Designing a minibinder for a Nocardia NTF2 family protein

A tyrosine near the target's C-terminus lies against both the binder's second helix and its tail, on a surface that also includes aromatic residues and charged strands. The target is a nuclear transport factor 2 family protein from an unclassified Nocardia, and the binder is a two-helix minibinder of 71 residues.

Target sequence: MNMIFENELRHELAMLRAEVRELRDHRDIAALFDTFFFFEDRKSMNDEWAASVFTDDVLLELPPEDYRGIAGLAAHMTEVVALFGPTHHTTTDCHADVHGDHAVVRVNLTATHQHVSDGAVPLIVWGYLEADARRTAAGWRLSRMNFAKVMRTGEAPAGYAFDENLNVITVGD

Starting binder sequence: FSEPKNPDETDEEWWERYQKRQEKRREKRKKKFRKEAKKLIKKVKKETKGEDVKKALRKAARDFAADYVFP

Computed backbone of the complex, before any changes:
């Protein structure tokens, strides 16, 4: 009977759905980093974890060379964390600018790494992750990520180096 | 904190512009990293001799990598 009242309710419902979506998008994007580091610190990264966090075509910007694509990513990250003993990552203040099905993301990071061997000063880094995210049929996923250091103490682990041509040499060939 | 959309710019147009900017930043960062790494290697070779050169290069590479590689 009252078409004006029904249109007002329909409009208010649409506005509420948009607000919920915005809040949910932010939460879901921030949770990608929670999942990333939870599995990293537990040394339990696997292909299911990689698919839950990253797009198939993810770009990890890691000088001197980028890592491209999800294939082999879990094995690669497992080799990296094996260079350390216990690690602990803390993220805060995830900020996401959502533009449709894309987002620009930044999160503050403190990362603490004990070394495998005695005598090495623990590596502690403070900085932030910069990332791109994409809304997929399965939810939000990271499509690009890099790290921007603010400060650190300690050293990278022994067994990570590069040759005179800037090829990375890691433990485990 | 990302750059805002221009007037009348669609989300897809904004994203394309953002991606182009990020590609330039990535190439500039890679170029800077390689330049600084080569400079470091040259300095270590000049100041170190013999078997000590290999050890010094590994240590320098570890320190350099700690700034870029291990979040």
């Amino acid at each position: 009977m009252n078409m004006i009242f029904e249109n007002e309710l329909r409009h208010e419902l649409a506005m509420l759905r948009a607000e919920v979506r915005e809040l949910r998008d932010h939460r879901d994007i921030a949770a990608l980093f929670d999942t990333f580091f939870f599995f990293e610190d537990r040394k339990s990264m696997n292909d299911e974890w990689a698919a839950s966090v990253f797009t198939d075509d993810v770009l990890l910007e890691l000088p001197p060379e980028d890592y491209r694509g999800i294939a082999g990513l879990a094995a690669h990250m497992t080799e990296v964390v094996a260079l350390f003993g216990p690690t602990h990552h803390t993220t805060t203040d995830c900020h996401a600018d959502v533009h449709g099905d894309h987002a620009v993301v930044r999160v503050n990071l403190t990362a603490t790494h004990q070394h495998v061997s005695d005598g090495a000063v623990p590596l502690i880094v403070w900085g932030y992750l910069e990332a791109d995210a994409r809304r997929t049929a399965a939810g939000w996923r990271l499509s690009r990520m890099n790290f921007a250091k603010v400060m650190r103490t300690g050293e990278a682990p022994a067994g990570y180096a590069f040759d005179e041509n800037l090829n990375v040499i890691t433990v485990g060939d | 904190f990302s750059e805002p959309k221009n007037p009348d710019e669609t989300d897809e147009e904004w994203w394309e512009r953002y991606q182009k900017r990020q590609e330039k930043r990535r190439e500039k960062r890679k170029k800077k990293f390689r330049k600084e790494a080569k400079k470091l290697i040259k300095k270590v070779k000049k100041e170190t001799k013999g078997e000590d050169v290999k050890k010094a290069l590994r240590k320098a590479a570890r320190d350099f990598a700690a700034d870029y590689v291990f979040p």

Every structure and effect described here is computed, not measured. All mutations are in the binder.

1. Do phenylalanine 1 to histidine, tyrosine 18 to leucine and arginine 58 to methionine make this a better binder? Prediction: No, a far worse one. In the starting binder, Phe1 rests on target His95 and Val104, Tyr18 hydrogen-bonds to target Asp132 and Arg144, and Arg58 touches target Ala161. The candidate cannot be placed reliably on the target. Leucine's inability to make those hydrogen bonds may contribute, but the mutations cannot be separated.

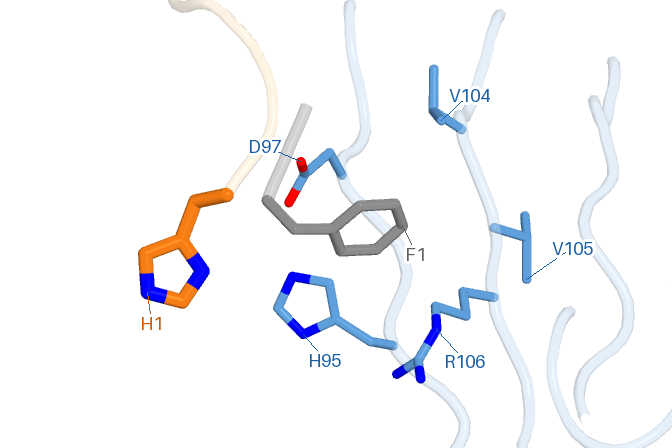
Phenylalanine 1 to histidine, overlaid on the earlier pose, with the old side chain gray, the new one orange, and target residues including His95, Asp97 and Val104 blue. Here and below, any dashes link polar atoms that lie close in one sampled model; only those that persist from model to model count as bonds in the text.

2. Does the candidate with lysine 45 to glutamate, arginine 62 to glutamate and aspartate 63 to asparagine outperform the best design so far? Prediction: No, it underperforms badly. Binder Arg62 forms a salt bridge with target Glu155, while binder Lys45 and Asp63 only graze the target. No trustworthy complex emerges after mutation. Glutamate at position 62 could repel Glu155, though either accompanying mutation may also matter.

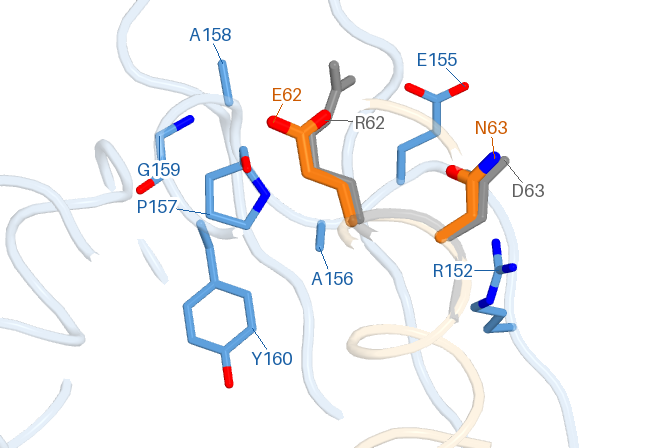
Arginine 62 to glutamate and aspartate 63 to asparagine, overlaid on the earlier pose near target Arg152, Glu155 and Ala156.

3. Could lysine 45 to glutamine weaken the interaction? Prediction: Yes, it likely weakens it greatly. Binder Lys45 only brushes target Glu164, yet replacing it leaves the binding arrangement uncertain. Its positive charge may help, but so slight a contact does not explain the loss.

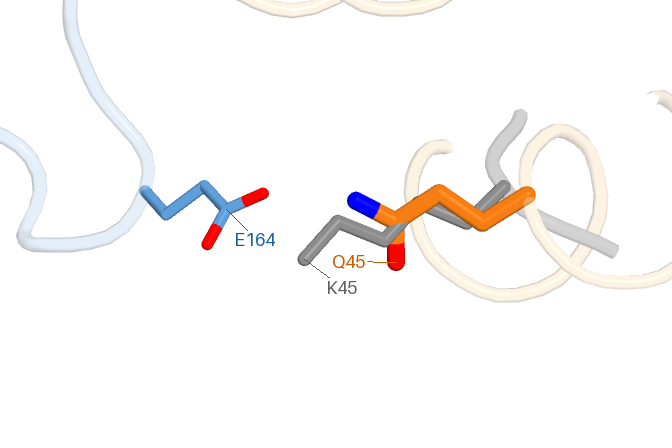
Lysine 45 to glutamine, overlaid on the earlier pose near target Glu164.

4. Should I prioritize aspartate 63 to glutamate when choosing which binders to make? Prediction: No, deprioritize it; expected binding falls sharply. Binder Asp63 scarcely reaches target Arg152, and glutamate keeps the charge while adding one methylene group. Even so, the candidate has no dependable placement, a result the contacts do not account for.

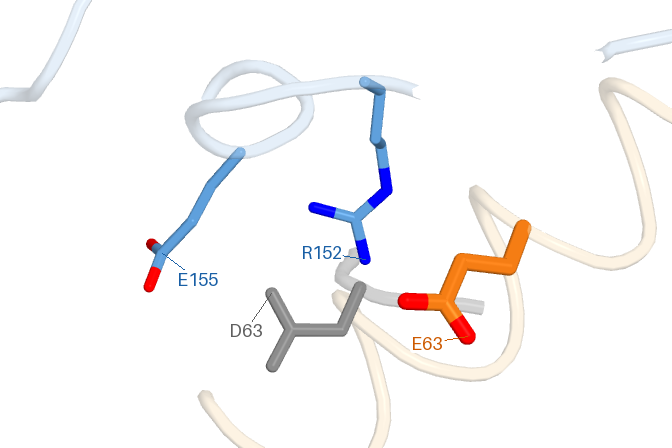
Aspartate 63 to glutamate, overlaid on the earlier pose near target Arg152 and Glu155.

5. How does the candidate with aspartate 11 to asparagine, tyrosine 18 to phenylalanine and arginine 62 to methionine fare against the best design so far? Prediction: It fares far worse. Binder Asp11 originally touches target His99 and hydrogen-bonds to the backbone of Gly100. The other mutations remove the binder's Tyr18 hydroxyl and the charge that pairs with target Glu155. Lost polar contacts are a plausible cause, but the new complex is too uncertain to tell.

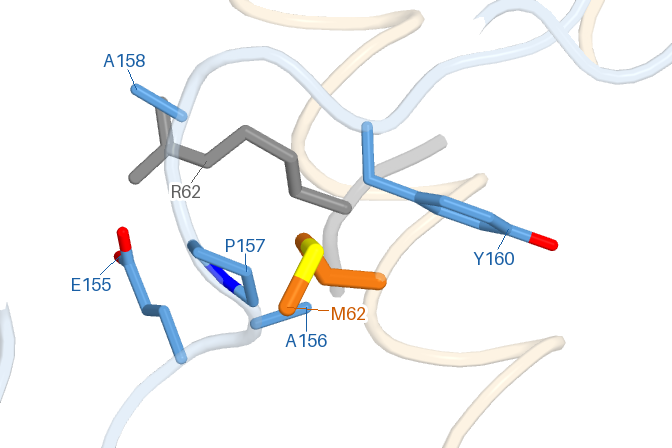
Arginine 62 to methionine, overlaid on the earlier pose near target Glu155, Ala156 and Pro157.

6. Are lysine 5 to arginine and lysine 30 to glutamate likely to hurt the interaction? Prediction: Yes, they likely hurt it severely. Binder Lys5 hardly meets target His99, whereas binder Lys30 forms a salt bridge with target Asp66. Reversing that charge may turn attraction into repulsion, although neither mutation is isolated and the candidate docks unconvincingly. The starting binder remains the best design so far.

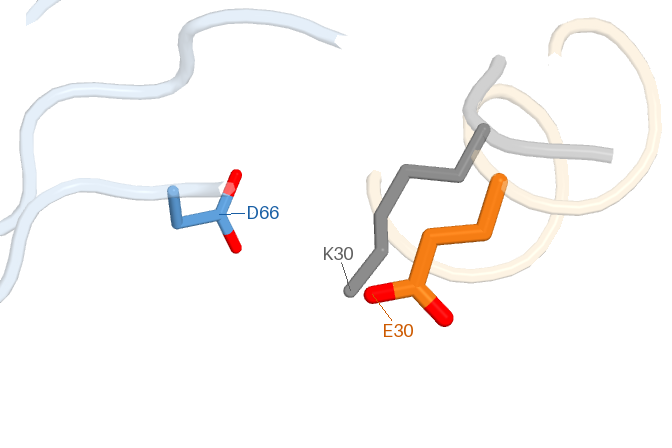
Lysine 30 to glutamate, overlaid on the earlier pose near target Asp66.

7. Does tyrosine 18 to histidine make this a better binder? Prediction: Yes, it does. Binder His18 keeps tyrosine's contact with target Val104 and its hydrogen bond to Asp132. It gives up the bond to target Arg144, which binder Gln22 now engages. Binder Lys5 also settles against target His99, while binder Ser2 loses some contact with target Asp97. The smaller polar ring may satisfy Asp132 while leaving room around Arg144. His18 is carried forward.

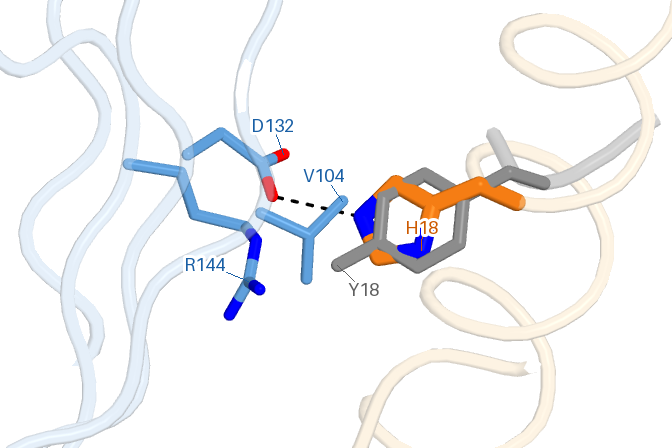
Tyrosine 18 to histidine, with target Val104, Asp132 and Arg144.

8. Does the candidate with arginine 25 to glutamine, leucine 57 to phenylalanine and alanine 66 to asparagine outperform the best design so far? Prediction: No, it underperforms by a wide margin. Binder Phe57 lies against target Phe162, which leucine only skimmed, and binder Asn66 adds hydrogen bonds to target Lys149, Arg152 and Ala156. However, binder Arg25's salt bridge to target Glu130 disappears, and binder Ile41 loses target Phe162 and Leu166. These losses may outweigh the new contacts.

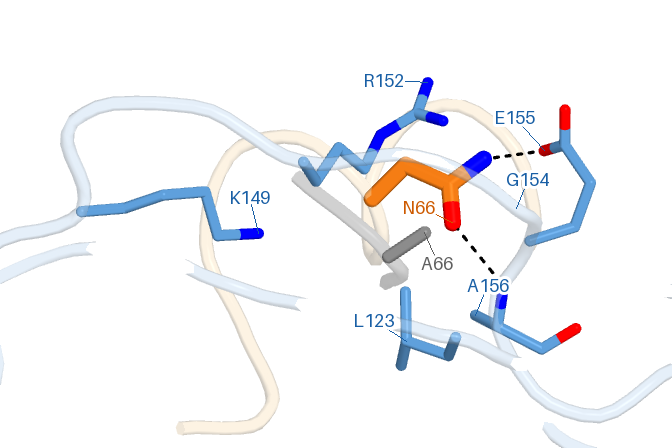
Alanine 66 to asparagine, with target Lys149, Arg152, Glu155 and Ala156.

9. Could arginine 34 to valine and leucine 40 to phenylalanine weaken the interaction? Prediction: Yes, they likely weaken it. Binder position 34 trades a hydrogen bond to the backbone of target Asn165 for nonpolar contact with Leu166. Binder Leu40 grazes target Phe162, but its replacement finds no lasting partner. The added hydrophobic surface seems not to repay the lost hydrogen bonding.

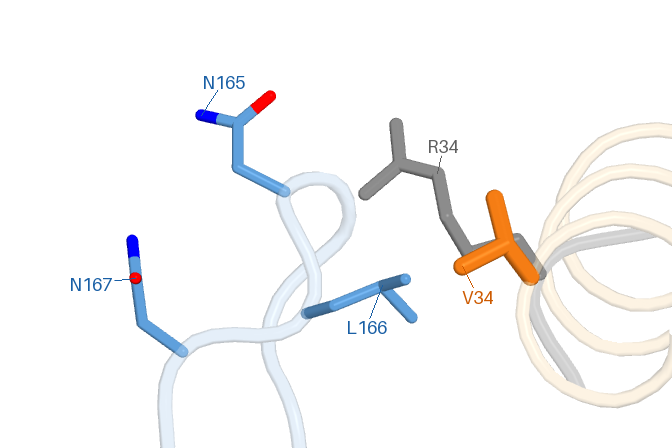
Arginine 34 to valine, with target Asn165, Leu166 and Asn167.

10. Should I prioritize valine 69 to histidine together with proline 71 to phenylalanine? Prediction: Yes, prioritize them; expected binding rises. Binder Phe71 keeps proline's backbone hydrogen bonds to target His89 and His113 and its contact with Phe147, and also reaches target Phe36, Phe37, Leu109, Leu129 and Met145. Where valine made only glancing contact, binder His69 hydrogen-bonds to target Tyr160 and the backbone of Pro63. Filling the hydrophobic pocket plausibly helps, but the gain belongs to the pair, and both are carried forward.

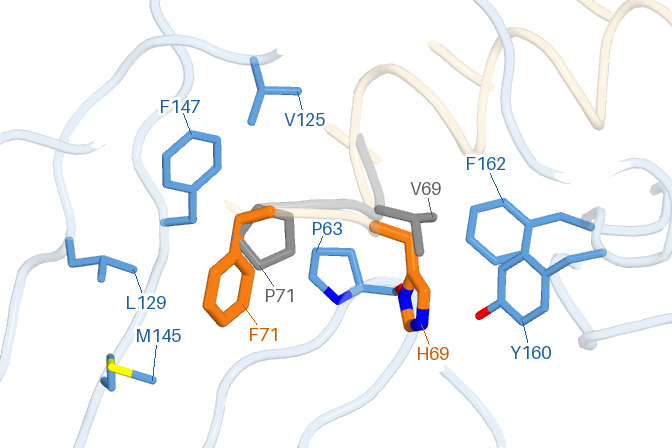
Proline 71 to phenylalanine and valine 69 to histidine, with target Pro63, Leu129, Met145, Phe147 and Tyr160.

11. How does tryptophan 15 to phenylalanine fare compared with the best design so far? Prediction: It fares about equally. Either ring lies against target His102 and Asp132, suggesting that the larger one is unnecessary. Binder Glu12 gains a hydrogen bond to target His102 without evident benefit. The best design so far keeps Trp15.

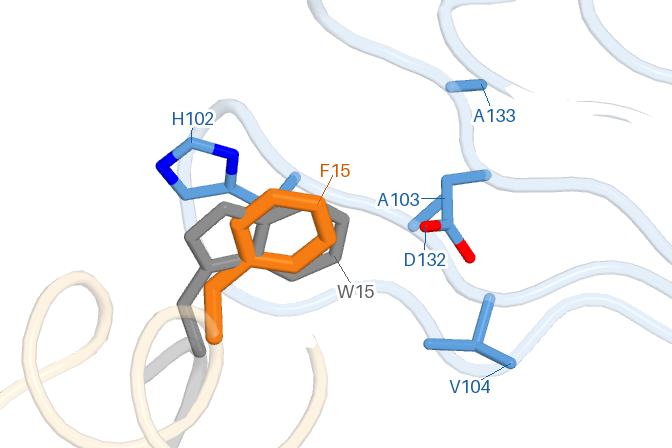
Tryptophan 15 to phenylalanine, with target His102, Ala103 and Asp132.

12. Could you tell me whether lysine 5 to arginine and phenylalanine 70 to methionine are likely to hurt the interaction? Prediction: Yes, they likely hurt it. Binder Phe70 nestles among target residues including Val80, Phe84, Leu123 and Tyr160. Methionine instead contacts target Leu62, Leu129 and Phe147, while binder Phe71 loses target Phe37 and Leu109. Methionine may thus vacate one patch and crowd its neighbor's. Binder Arg5 hydrogen-bonds to target His99, where lysine simply rested.

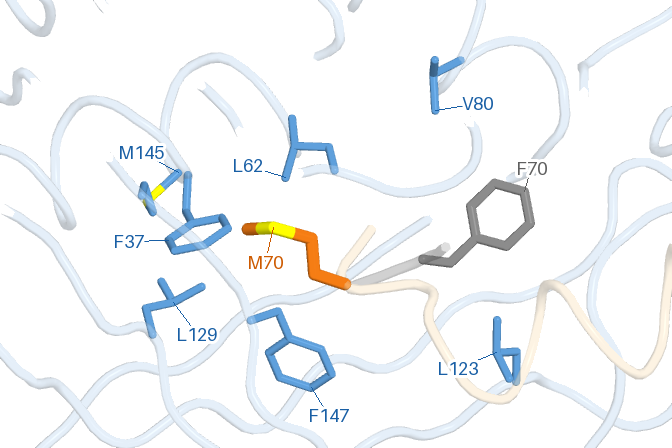
Phenylalanine 70 to methionine, with target Leu62, Val80, Leu123, Leu129 and Phe147.

13. Do lysine 5 to glutamine and arginine 29 to aspartate make this a better binder? Prediction: No, a much worse one. Binder Lys5 touches target His99, and binder Arg29 forms a salt bridge with target Glu61 despite lying near Arg144. Aspartate could repel Glu61, but with two mutations and no credible bound structure, that remains an inference.

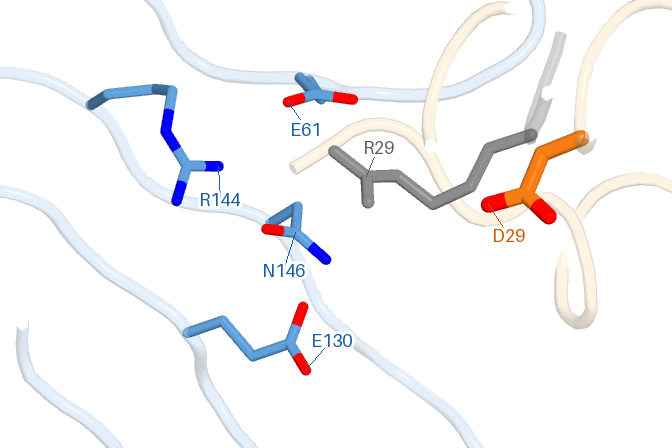
Arginine 29 to aspartate, overlaid on the earlier pose near target Glu61, Glu130, Arg144 and Asn146.

14. Does the candidate with tryptophan 15 to phenylalanine, glutamine 22 to glutamate and histidine 69 to phenylalanine outperform the best design so far? Prediction: Yes, it outperforms. Binder Glu22 turns a hydrogen bond with target Arg144 into a salt bridge, although target Glu61 is close. Binder Phe69 gives up histidine's hydrogen bonds and lies against target Pro63, Pro64, Tyr160 and Val168, a largely nonpolar patch. Binder Phe15 keeps the same partners and was neutral alone, so the gain probably comes from one or both of the others. All three are carried forward.

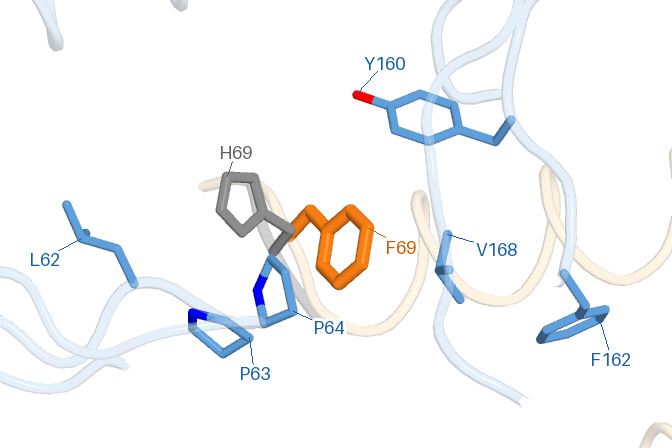
Histidine 69 to phenylalanine, with target Pro63, Pro64, Tyr160 and Val168.

15. Could arginine 26 to methionine and alanine 66 to phenylalanine weaken the interaction? Prediction: Yes, they likely weaken it greatly. Binder position 26 loses its salt bridge to target Asp66, and binder Arg29 loses its own to target Glu61. Binder Phe66 adds contact with target Leu123 and Glu155. The broken charge pairs may be responsible, or position 66 may tolerate little bulk, which would also fit candidate 8.

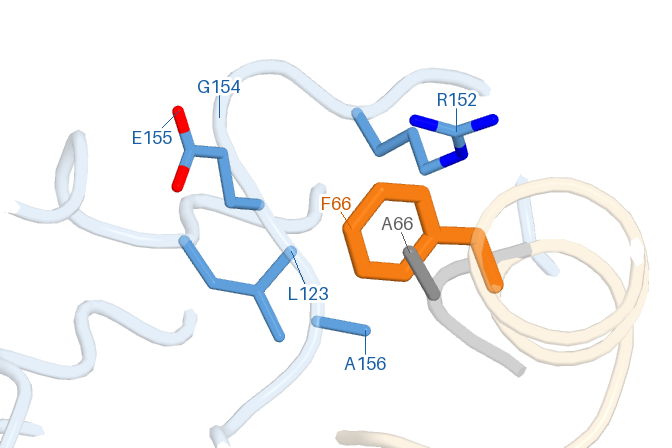
Alanine 66 to phenylalanine, with target Leu123, Arg152, Glu155 and Ala156.

The best design overall is candidate 14, predicted to bind far better than the start and modelled with a confident interface. It differs from the starting binder in having Phe15, His18, Glu22, Phe69 and Phe71.

Final binder sequence: FSEPKNPDETDEEWFERHQKREEKRREKRKKKFRKEAKKLIKKVKKETKGEDVKKALRKAARDFAADYFFF

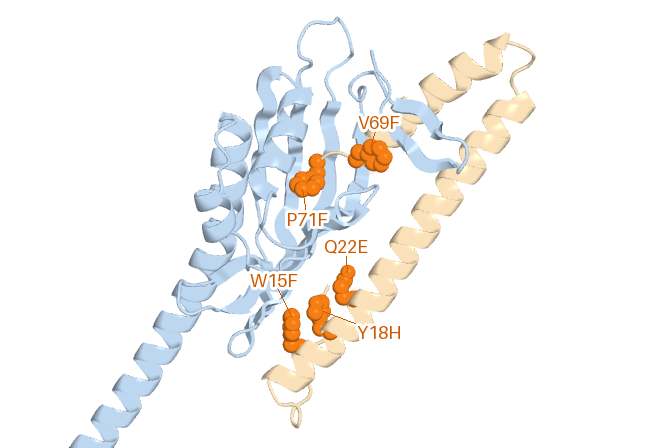
The final complex, with the target pale blue, the binder pale orange, and side chains that differ from the start as orange spheres.

What does this target want from a binder? The predictions favor an aromatic tail: binder Phe69 against target Pro63 and Tyr160, binder Phe70 beside target Phe84 and Leu123, and binder Phe71 in the pocket lined by target Phe36, Phe37 and Phe147. Along the binder's first helix, they favor either tested aromatic ring at 15, histidine at 18 for target Asp132, and glutamate at 22 for target Arg144.

They also favor keeping positive charges at binder positions 25, 26, 29, 30 and 62, facing the target's acidic Glu61, Asp66, Glu130 and Glu155. Removing these charges, enlarging binder Ala66 and replacing binder Phe70 with methionine all look best avoided, though that evidence comes from combined mutations. Binder Lys45 and Asp63 are also best retained: their contacts look marginal, yet even a mild substitution at either sharply lowers predicted binding.